User: The target is the molybdopterin synthase sulfur carrier subunit from the Terrabacteria group.

Target sequence: MVTLRLFASVREIAGQNQIDFHAQTVGEVIQLAVEKFGTDFASILPVCRIWVNGNPAHEDDEVFDGDEVAILPPVSGGA

Starting antibody Fv, numbered sequentially along each chain: VH: EVQLQQSGAELVRPGSSVKISCKGSGYKSSLYYFNWVKQRPGQGLEWIGQILMVNGETNYNGKFKGKATLTADKSSSTAYMQLSSLTSEDSAVYFCASISLLKAFEMDFWGQGTSVTVSS VL: DIVLTQSPASLTVSLGQRATISCRASESVVLLGVSLLHWYQQKPGQPPKLLIYRASELASGIPARFSGSGSRTDFTLTINPVEADDVATYYCQQSLFGSLTFGGGTKLEIK

Predicted structure:
């Protein structure tokens, strides 16, 4: 089981702060999340960062039982 | 490398329908949209709609609701657009373009365009 | 609907000069502090090509003489210096919440 952690505005759109998935890659975790949380969730992903166990991640990166994937909204950069 | 190959030019009669395709290659996931864009001769770009490959959900420009129908075959990475009740106003070049959810601005790719000509 | 208004509609400059193209949005195009405003170049008979994304980020393979700036509703594409290869039509585009729109385009010509 891989845990997806959701923060700040991502958490608010999803309606929860975490969810567990069976997945083998980062991309698969995100695909399952989009299927679960729908279009509003998908619409914010392009401005978010994806991390695995505290490190920047790519969608092809493998994930293993006990890993944590995080979706982090950007640091505010107001005008 | 992502590449988008569109189906060939279409010459069709008023009142008919046409279905054009956009086949992607080089994708490693389904975390992307296919977008469709209309361009009449000498005119600007007009967004028609998009389809999210991971779940098949669509968003349309309201102007094209009832005119365009977007579908996709996830297993072949192919998007389709059907245009119905064709008139001369539908004569244009139609582009497909893909935008990744996770690498959005490194992977903006466009097809070569499909010319649709509606004439009697 | 977010309307994007580009100005000027056409622009003629000399080689080596600076070209400045404006795009004004009818509403803010900011999501989570990120400006979802992008610039494309289109040459006749070709599909559009991404130049600038998120207002100011240079797309891969695009020369540094292209730059973007602006925030919320007012955005600028700058080409400096202008070269012969830059003859094209330029479009701004917003991508907020799955509702995409393009500006009307700006045609760049060289004297």
């Amino acid at each position: 089981m891989v845990t997806l952690r959701l923060f700040a505005s991502v958490r608010e759109i999803a309606g929860q702060n975490q969810i567990d998935f069976h997945a083998q890659t980062v991309g698969e975790v995100i695909q399952l999340a989009v299927e679960k949380f729908g279009t509003d969730f998908a619409s914010i992903l392009p401005v978010c960062r994806i991390w695995v166990n505290g490190n920047p991640a790519h969608e092809d990166d493998e994930v293993f039982d006990g890993d944590e994937v995080a979706i982090l909204p950007p640091v505010s950069g107001g005008a | 490398e992502v590449q988008l190959q569109q189906s060939g030019a279409e010459l069709v009669r008023p009142g008919s329908s046409v279905k054009i395709s956009c086949k992607g290659s080089g994708y490693k996931s389904s975390l992307y949209y296919f977008n469709w864009v209309k361009q009449r001769p000498g005119q600007g770009l007009e967004w028609i709609g998009q389809i999210l490959m991971v779940n098949g959900e669509t968003n349309y420009n309201g102007k094209f609701k009832g005119k365009a129908t977007l579908t996709a075959d996830k297993s072949s990475s192919t998007a389709y657009m059907q245009l119905s009740s064709l008139t001369s106003e539908d004569s244009a070049v139609y582009f497909c373009a893909s935008i990744s959810l996770l690498k959005a601005f490194e992977m903006d790719f466009w097809g070569q365009g499909t010319s649709v000509t509606v004439s009697s | 609907d977010i309307v994007l208004t580009q100005s000027p509609a056409s622009l003629t400059v000399s080689l080596g000069q600076r070209a400045t193209i404006s795009c004004r949005a009818s509403e803010s195009v900011v999501l989570l502090g990120v400006s979802l405003l992008h610039w494309y170049q289109q040459k006749p008979g070709q599909p559009p090509k991404l130049l600038i994304y998120r207002a100011s980020e240079l797309a891969s393979g695009i020369p540094a003489r292209f730059s973007g700036s602006g925030s919320r509703t007012d955005f600028t594409l700058t080409i400096n210096p202008v070269e012969a290869d830059d003859v094209a039509t330029y479009y701004c585009q917003q991508s907020l919440f799955g509702s995409l729109t393009f500006g009307g385009g700006t045609k760049l010509e060289i004297k």

Expert: Every structure and binding outcome here comes from computation rather than experiment.

User: Should light L31F/V34S go into the affinity-maturation round?

Expert: No; it is predicted to undermine binding severely. In the starting design, light L31 rests against target I44 and V47, and light V34 against target V47 and P74. The variant cannot be placed reliably, so a poorer fit to this hydrophobic patch is only an inference.

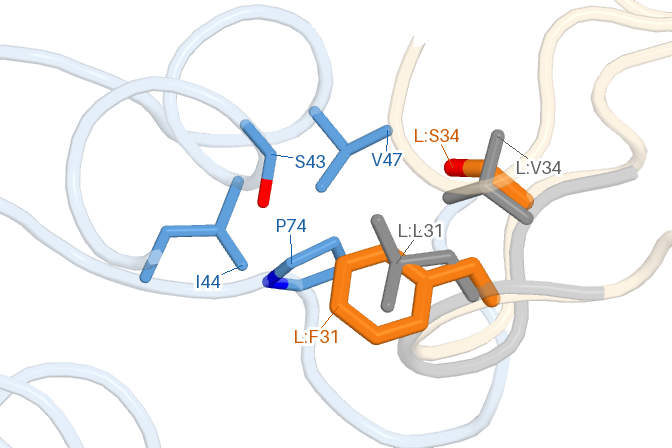
Light L31F/V34S near target I44, V47 and P74, with old side chains gray, new ones orange and target residues blue. These views use one predicted model apiece and draw its polar contacts as dashes; the text counts only contacts that most of the models share.

User: Would you expect light L31Y/L32F to destabilise the complex?

Expert: Yes, the modelled complex is less stable. Light Y31 keeps target I44 and hydrogen-bonds to S43, while light F32 keeps target I44, gains S9 and loses P74. Neither ring covers target V47 as both leucines do, which may outweigh the gains.

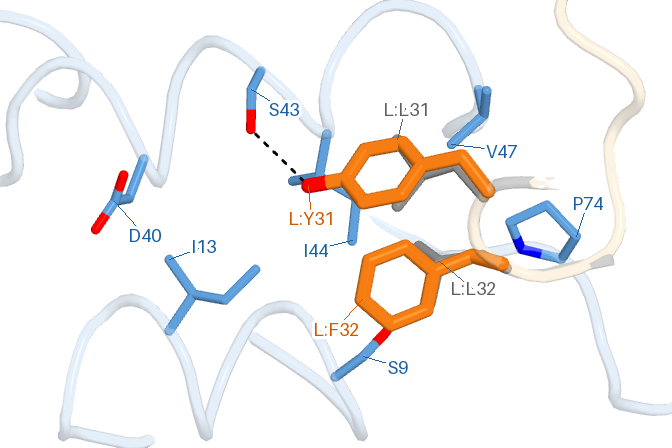
Light L31Y/L32F among target S9, S43, I44, V47 and P74.

User: Can I order heavy S29L/L102S without worrying about losing binding?

Expert: No, predicted binding drops sharply. Heavy S29 hydrogen-bonds to target E59, and heavy L102 nestles against target I30, I50 and E59. No dependable structure emerges, but losing a hydroxyl at one site and hydrophobic bulk at the other could both hurt.

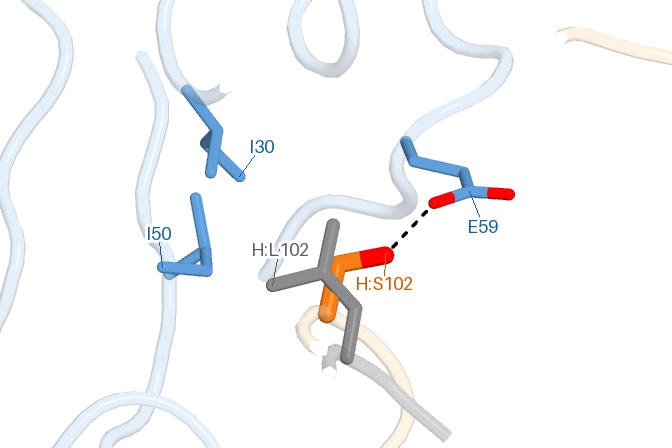
Heavy L102S beside target I30, I50 and E59.

User: Would heavy S29H/light G33P count as affinity-maturing?

Expert: No, computed affinity erodes badly. The edits replace the serine bonded to target E59 and a glycine that grazes target G77. The new binding mode is uncertain; histidine may fit poorly, or proline may strain the loop.

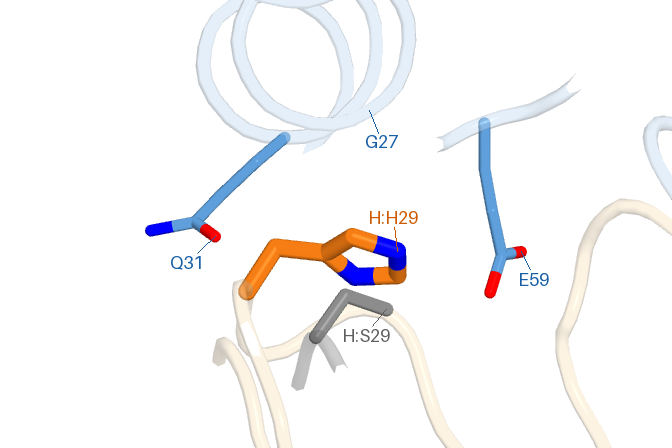
Heavy S29H near target G27, Q31 and E59.

User: Is the heavy S30T/light L31F variant a better binder than the working design?

Expert: No, it is predicted to be poorer. Heavy T30 bonds to target Q31 through its side chain, replacing a backbone hydrogen bond. Light F31 meets target I44 and V47 just as leucine does, so the contacts don't clearly explain the loss.

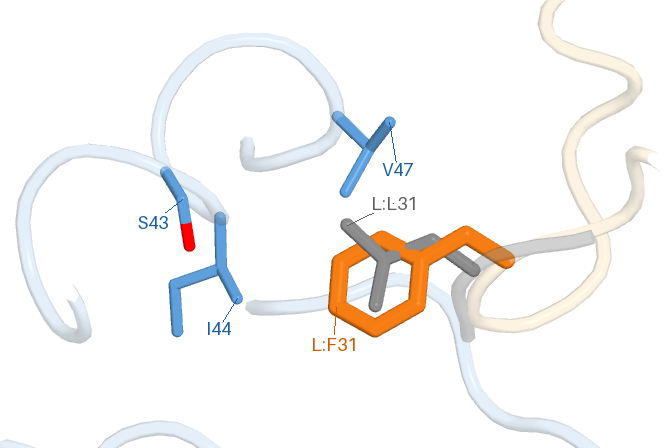
Light L31F beside target S43, I44 and V47.

User: Does heavy L52D/L102F belong in the maturation round?

Expert: No; predicted binding is far weaker. Heavy L52 lies at the fringe of target V34 and A42, where a charge may be unwelcome. A ring at heavy 102 might crowd target I30, I50 and E59. Without a trustworthy model of the complex, both ideas are tentative.

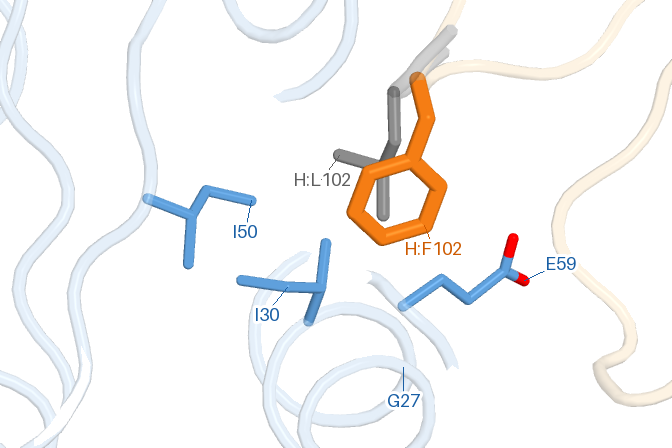
Heavy L102F near target G27, I30, I50 and E59.

User: Would heavy S30T/F105Y destabilise the complex?

Expert: No, the complex is predicted to be stabilised, and this becomes the working design. Heavy T30 keeps the backbone hydrogen bond to target Q31 and adds one from its side chain, perhaps because branching orients the hydroxyl. Neither residue at heavy 105 touches the target steadily, though tyrosine could help indirectly.

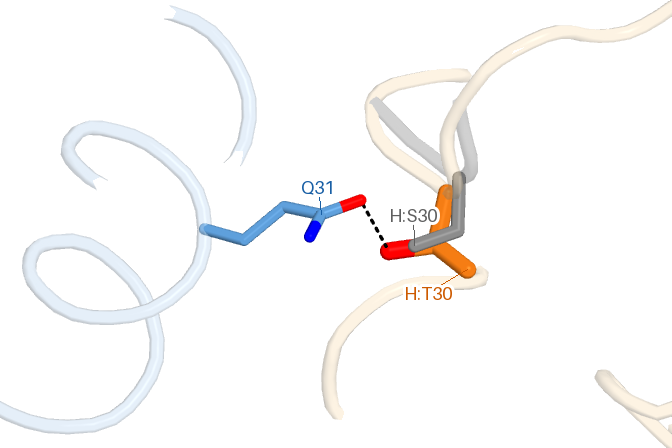
Heavy S30T beside target Q31.

User: Can I order heavy A104S/light G33F without risking binding?

Expert: No, binding is expected to drop. Light F33 reaches target S76, where glycine only brushes G78, and light L36 picks up target V47. However, heavy S104 gives up alanine's packing against target P46, a nonpolar contact that may matter more.

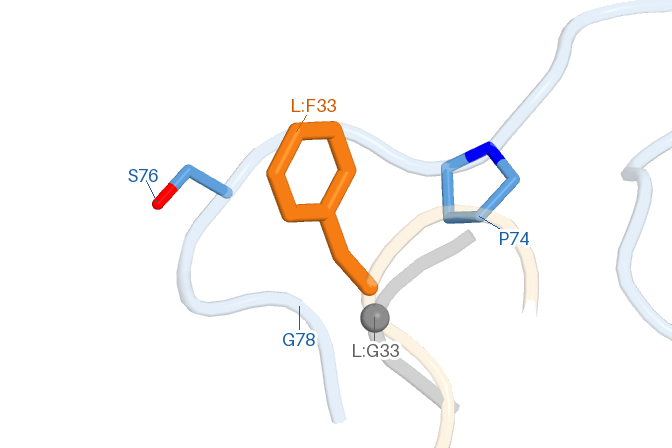
Light G33F near target P74, S76 and G78.

User: Would heavy L52F/light L32Y mature affinity?

Expert: No, predicted affinity falls steeply. Heavy F52 presses on target V34 and A42, which leucine hardly reaches. Light Y32 keeps target P74 but trades V47 for S9 and I44. Crowding or the lost valine contact could be responsible; touching more residues need not mean fitting better.

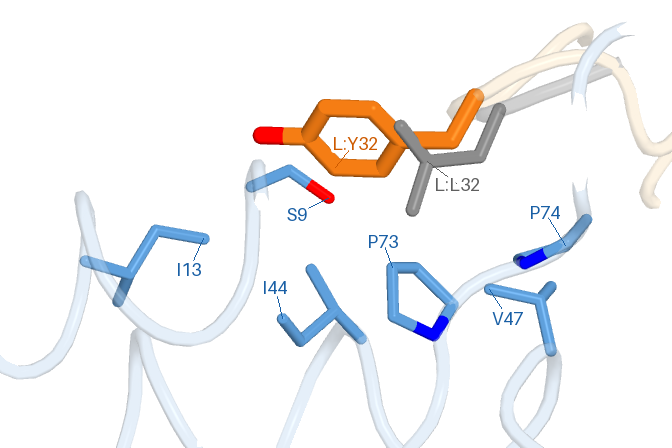
Light L32Y among target S9, I44, V47 and P74.

User: Does heavy T30S/F34M bind better than the working design?

Expert: No, it is modelled as a poorer binder. Heavy S30 retains only the backbone hydrogen bond to target Q31. That fits a useful role for threonine, but heavy F34M, without steady target contact before or after, could also unsettle the loop.

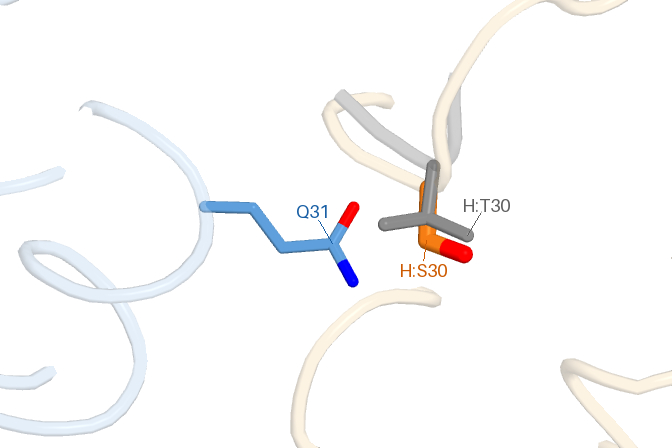
Heavy T30S beside target Q31.

User: Should light L31T/L32N go into the maturation round?

Expert: No; it is predicted to weaken binding. Light T31 loses hold of target I44 and V47, and light N32 keeps target P74 but not V47. These polar side chains probably cover the hydrophobic patch less well than leucines.

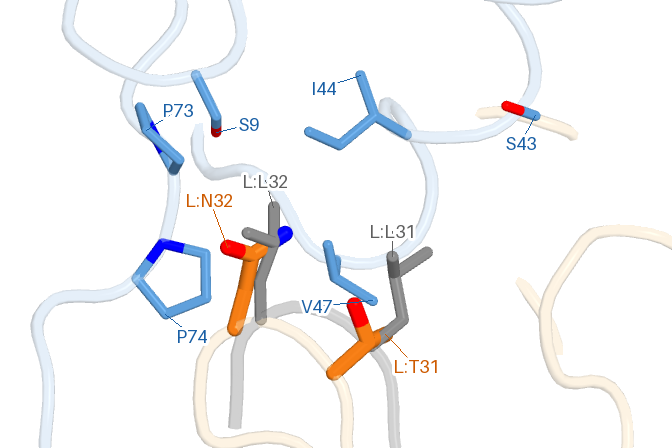
Light L31T/L32N near target I44, V47 and P74.

User: Do you expect light L32P/S35R to destabilise the complex?

Expert: Yes, computed stability declines. Light P32 loses target V47 and only skims P74, while light R35, like serine, finds no lasting partner. The binder shifts, and the unedited light L31 leaves target I44 and V47, possibly because proline reshapes the loop.

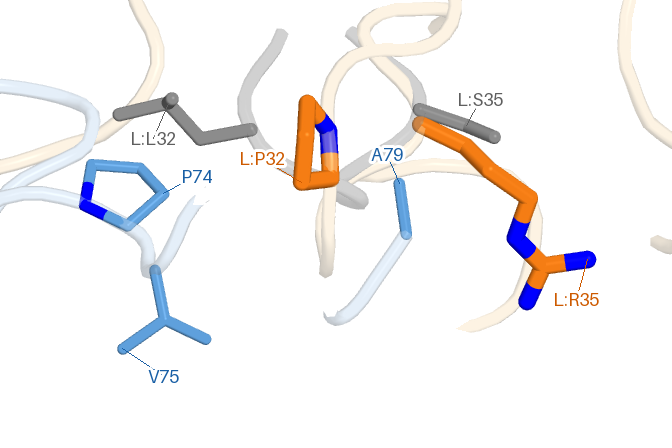
Light L32P/S35R near target P74, V75 and A79, with the old binder laid onto the new pose.

User: Can I order light G33F/L100M without losing binding?

Expert: Yes, predicted binding improves, and both edits join the working design. Light F33 again lies against target S76, offering surface that glycine lacks, while light 100 still makes no steady contact. Elsewhere, heavy N55 gains a hydrogen bond to target T39, and heavy L102 gains packing against target I50. The earlier loss with light G33F may therefore reflect heavy A104S, or light M100 may supply the benefit here; no variant separates them.

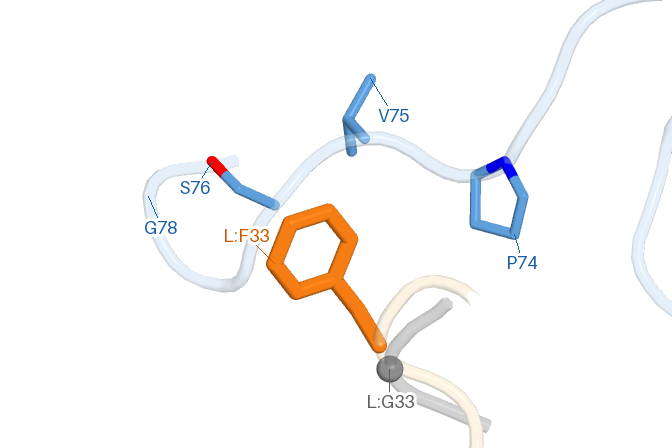
Light G33F beside target P74, V75, S76 and G78.

User: Would heavy N55D/light L36S be considered affinity-maturing?

Expert: No, modelled affinity erodes greatly. Heavy D55 loses the hydrogen bond to target T39, perhaps because aspartate lacks asparagine's donor group, and merely grazes target V34. Light S36 also loses leucine's contact with target V47. Either loss could dominate.

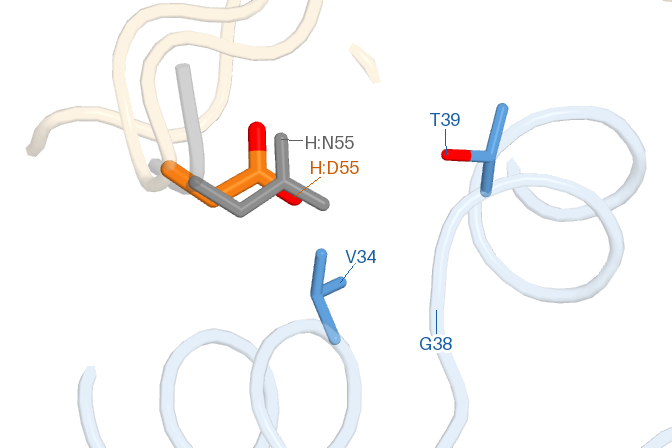
Heavy N55D near target V34, G38 and T39.

User: Is heavy M53P/light L32F a better binder than the working design?

Expert: No, it is predicted to be much poorer. Light F32 keeps target I44, V47 and P74 and adds S9, and heavy K74 gains a salt bridge to target E35. Yet heavy L101 loses target L45, and heavy L102 loses target I50. Heavy 53 has no steady contact either way, so proline may act by distorting the neighbouring loops.

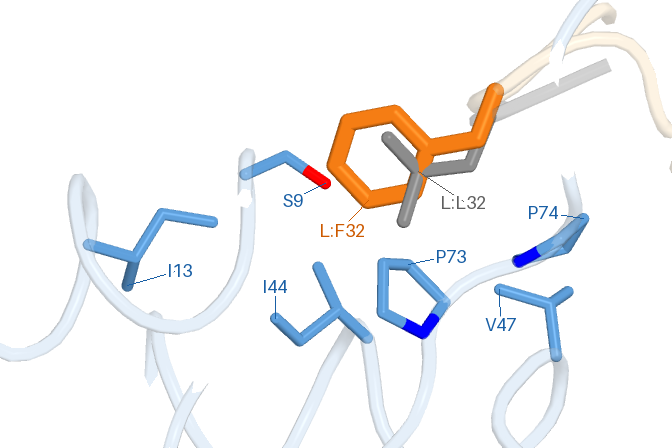
Light L32F among target S9, I44, V47 and P74.

User: Should heavy L31F/L102Q enter the maturation round?

Expert: No; expected binding suffers heavily. Heavy L31 fits against target G27, I30 and Q31, and heavy L102 against target I50 and E59. The variant has no credible docked arrangement, but excess bulk at the first site or polarity at the second is a plausible cause.

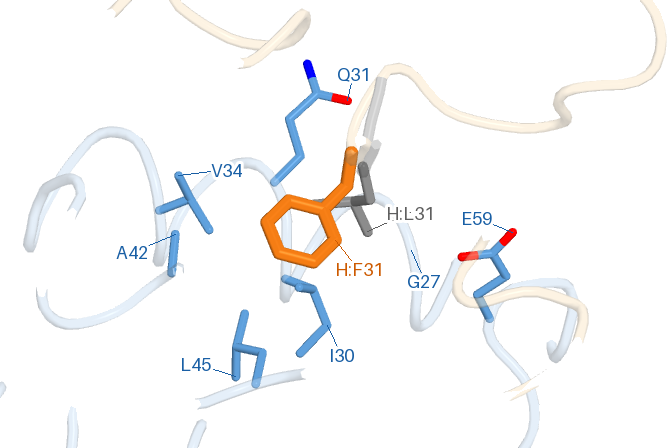
Heavy L31F near target G27, I30, Q31 and V34.

User: Would heavy T30D/light L32A destabilise the complex?

Expert: Yes, the predicted destabilisation is large. Heavy D30 loses threonine's hydrogen bonds to target Q31. Light A32 keeps target P74 but seems too short for I44 and V47, and light L31 also loses target I44. A new hydrogen bond from heavy E57 to target T39 apparently cannot compensate.

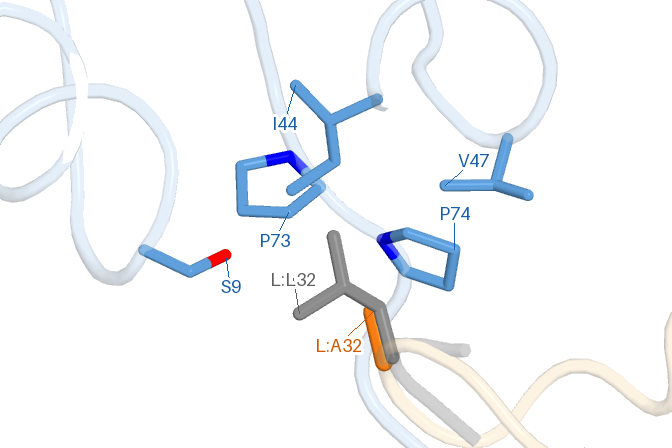
Light L32A near target I44, V47 and P74.

User: Which design is best overall?

Expert: The working design with heavy S30T/F105Y and light G33F/L100M. It is predicted to bind far better than the start, with moderate confidence in the modelled interface.

Final sequence: VH: EVQLQQSGAELVRPGSSVKISCKGSGYKSTLYYFNWVKQRPGQGLEWIGQILMVNGETNYNGKFKGKATLTADKSSSTAYMQLSSLTSEDSAVYFCASISLLKAYEMDFWGQGTSVTVSS VL: DIVLTQSPASLTVSLGQRATISCRASESVVLLFVSLLHWYQQKPGQPPKLLIYRASELASGIPARFSGSGSRTDFTLTINPVEADDVATYYCQQSLFGSMTFGGGTKLEIK

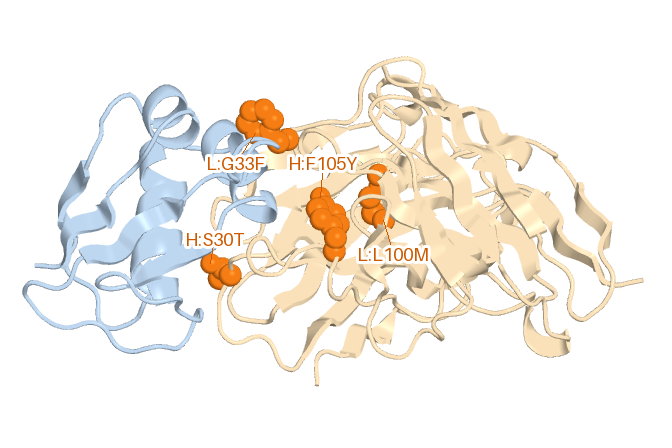
The whole final complex, with the target pale blue, the binder pale orange and side chains that differ from the start as orange spheres.

User: What does this target want from a binder?

Expert: The predictions favor aliphatic side chains over target I44, V47 and P74, supplied by light L31, L32, V34 and L36, with room for aromatic light F33 at target S76. They also favor heavy L31 against target G27, I30 and Q31, heavy L102 against target I50 and E59, and heavy A104 at target P46. Heavy V54 and L101 add packing that no edit tests.

The favored polar partners are neutral: heavy S29 for target E59, heavy T30 for target Q31 and heavy N55 for target T39. Heavy K28 also forms a salt bridge with target D60, and light R54 bonds to the backbone of target P46, both untested.

Because edits come in pairs, individual effects remain inferences. Still, the predictions argue against rings, polar groups or shorter side chains in place of the contacting leucines, against aspartate at heavy 30 or 55, and against proline at light 32, light 33 or heavy 53.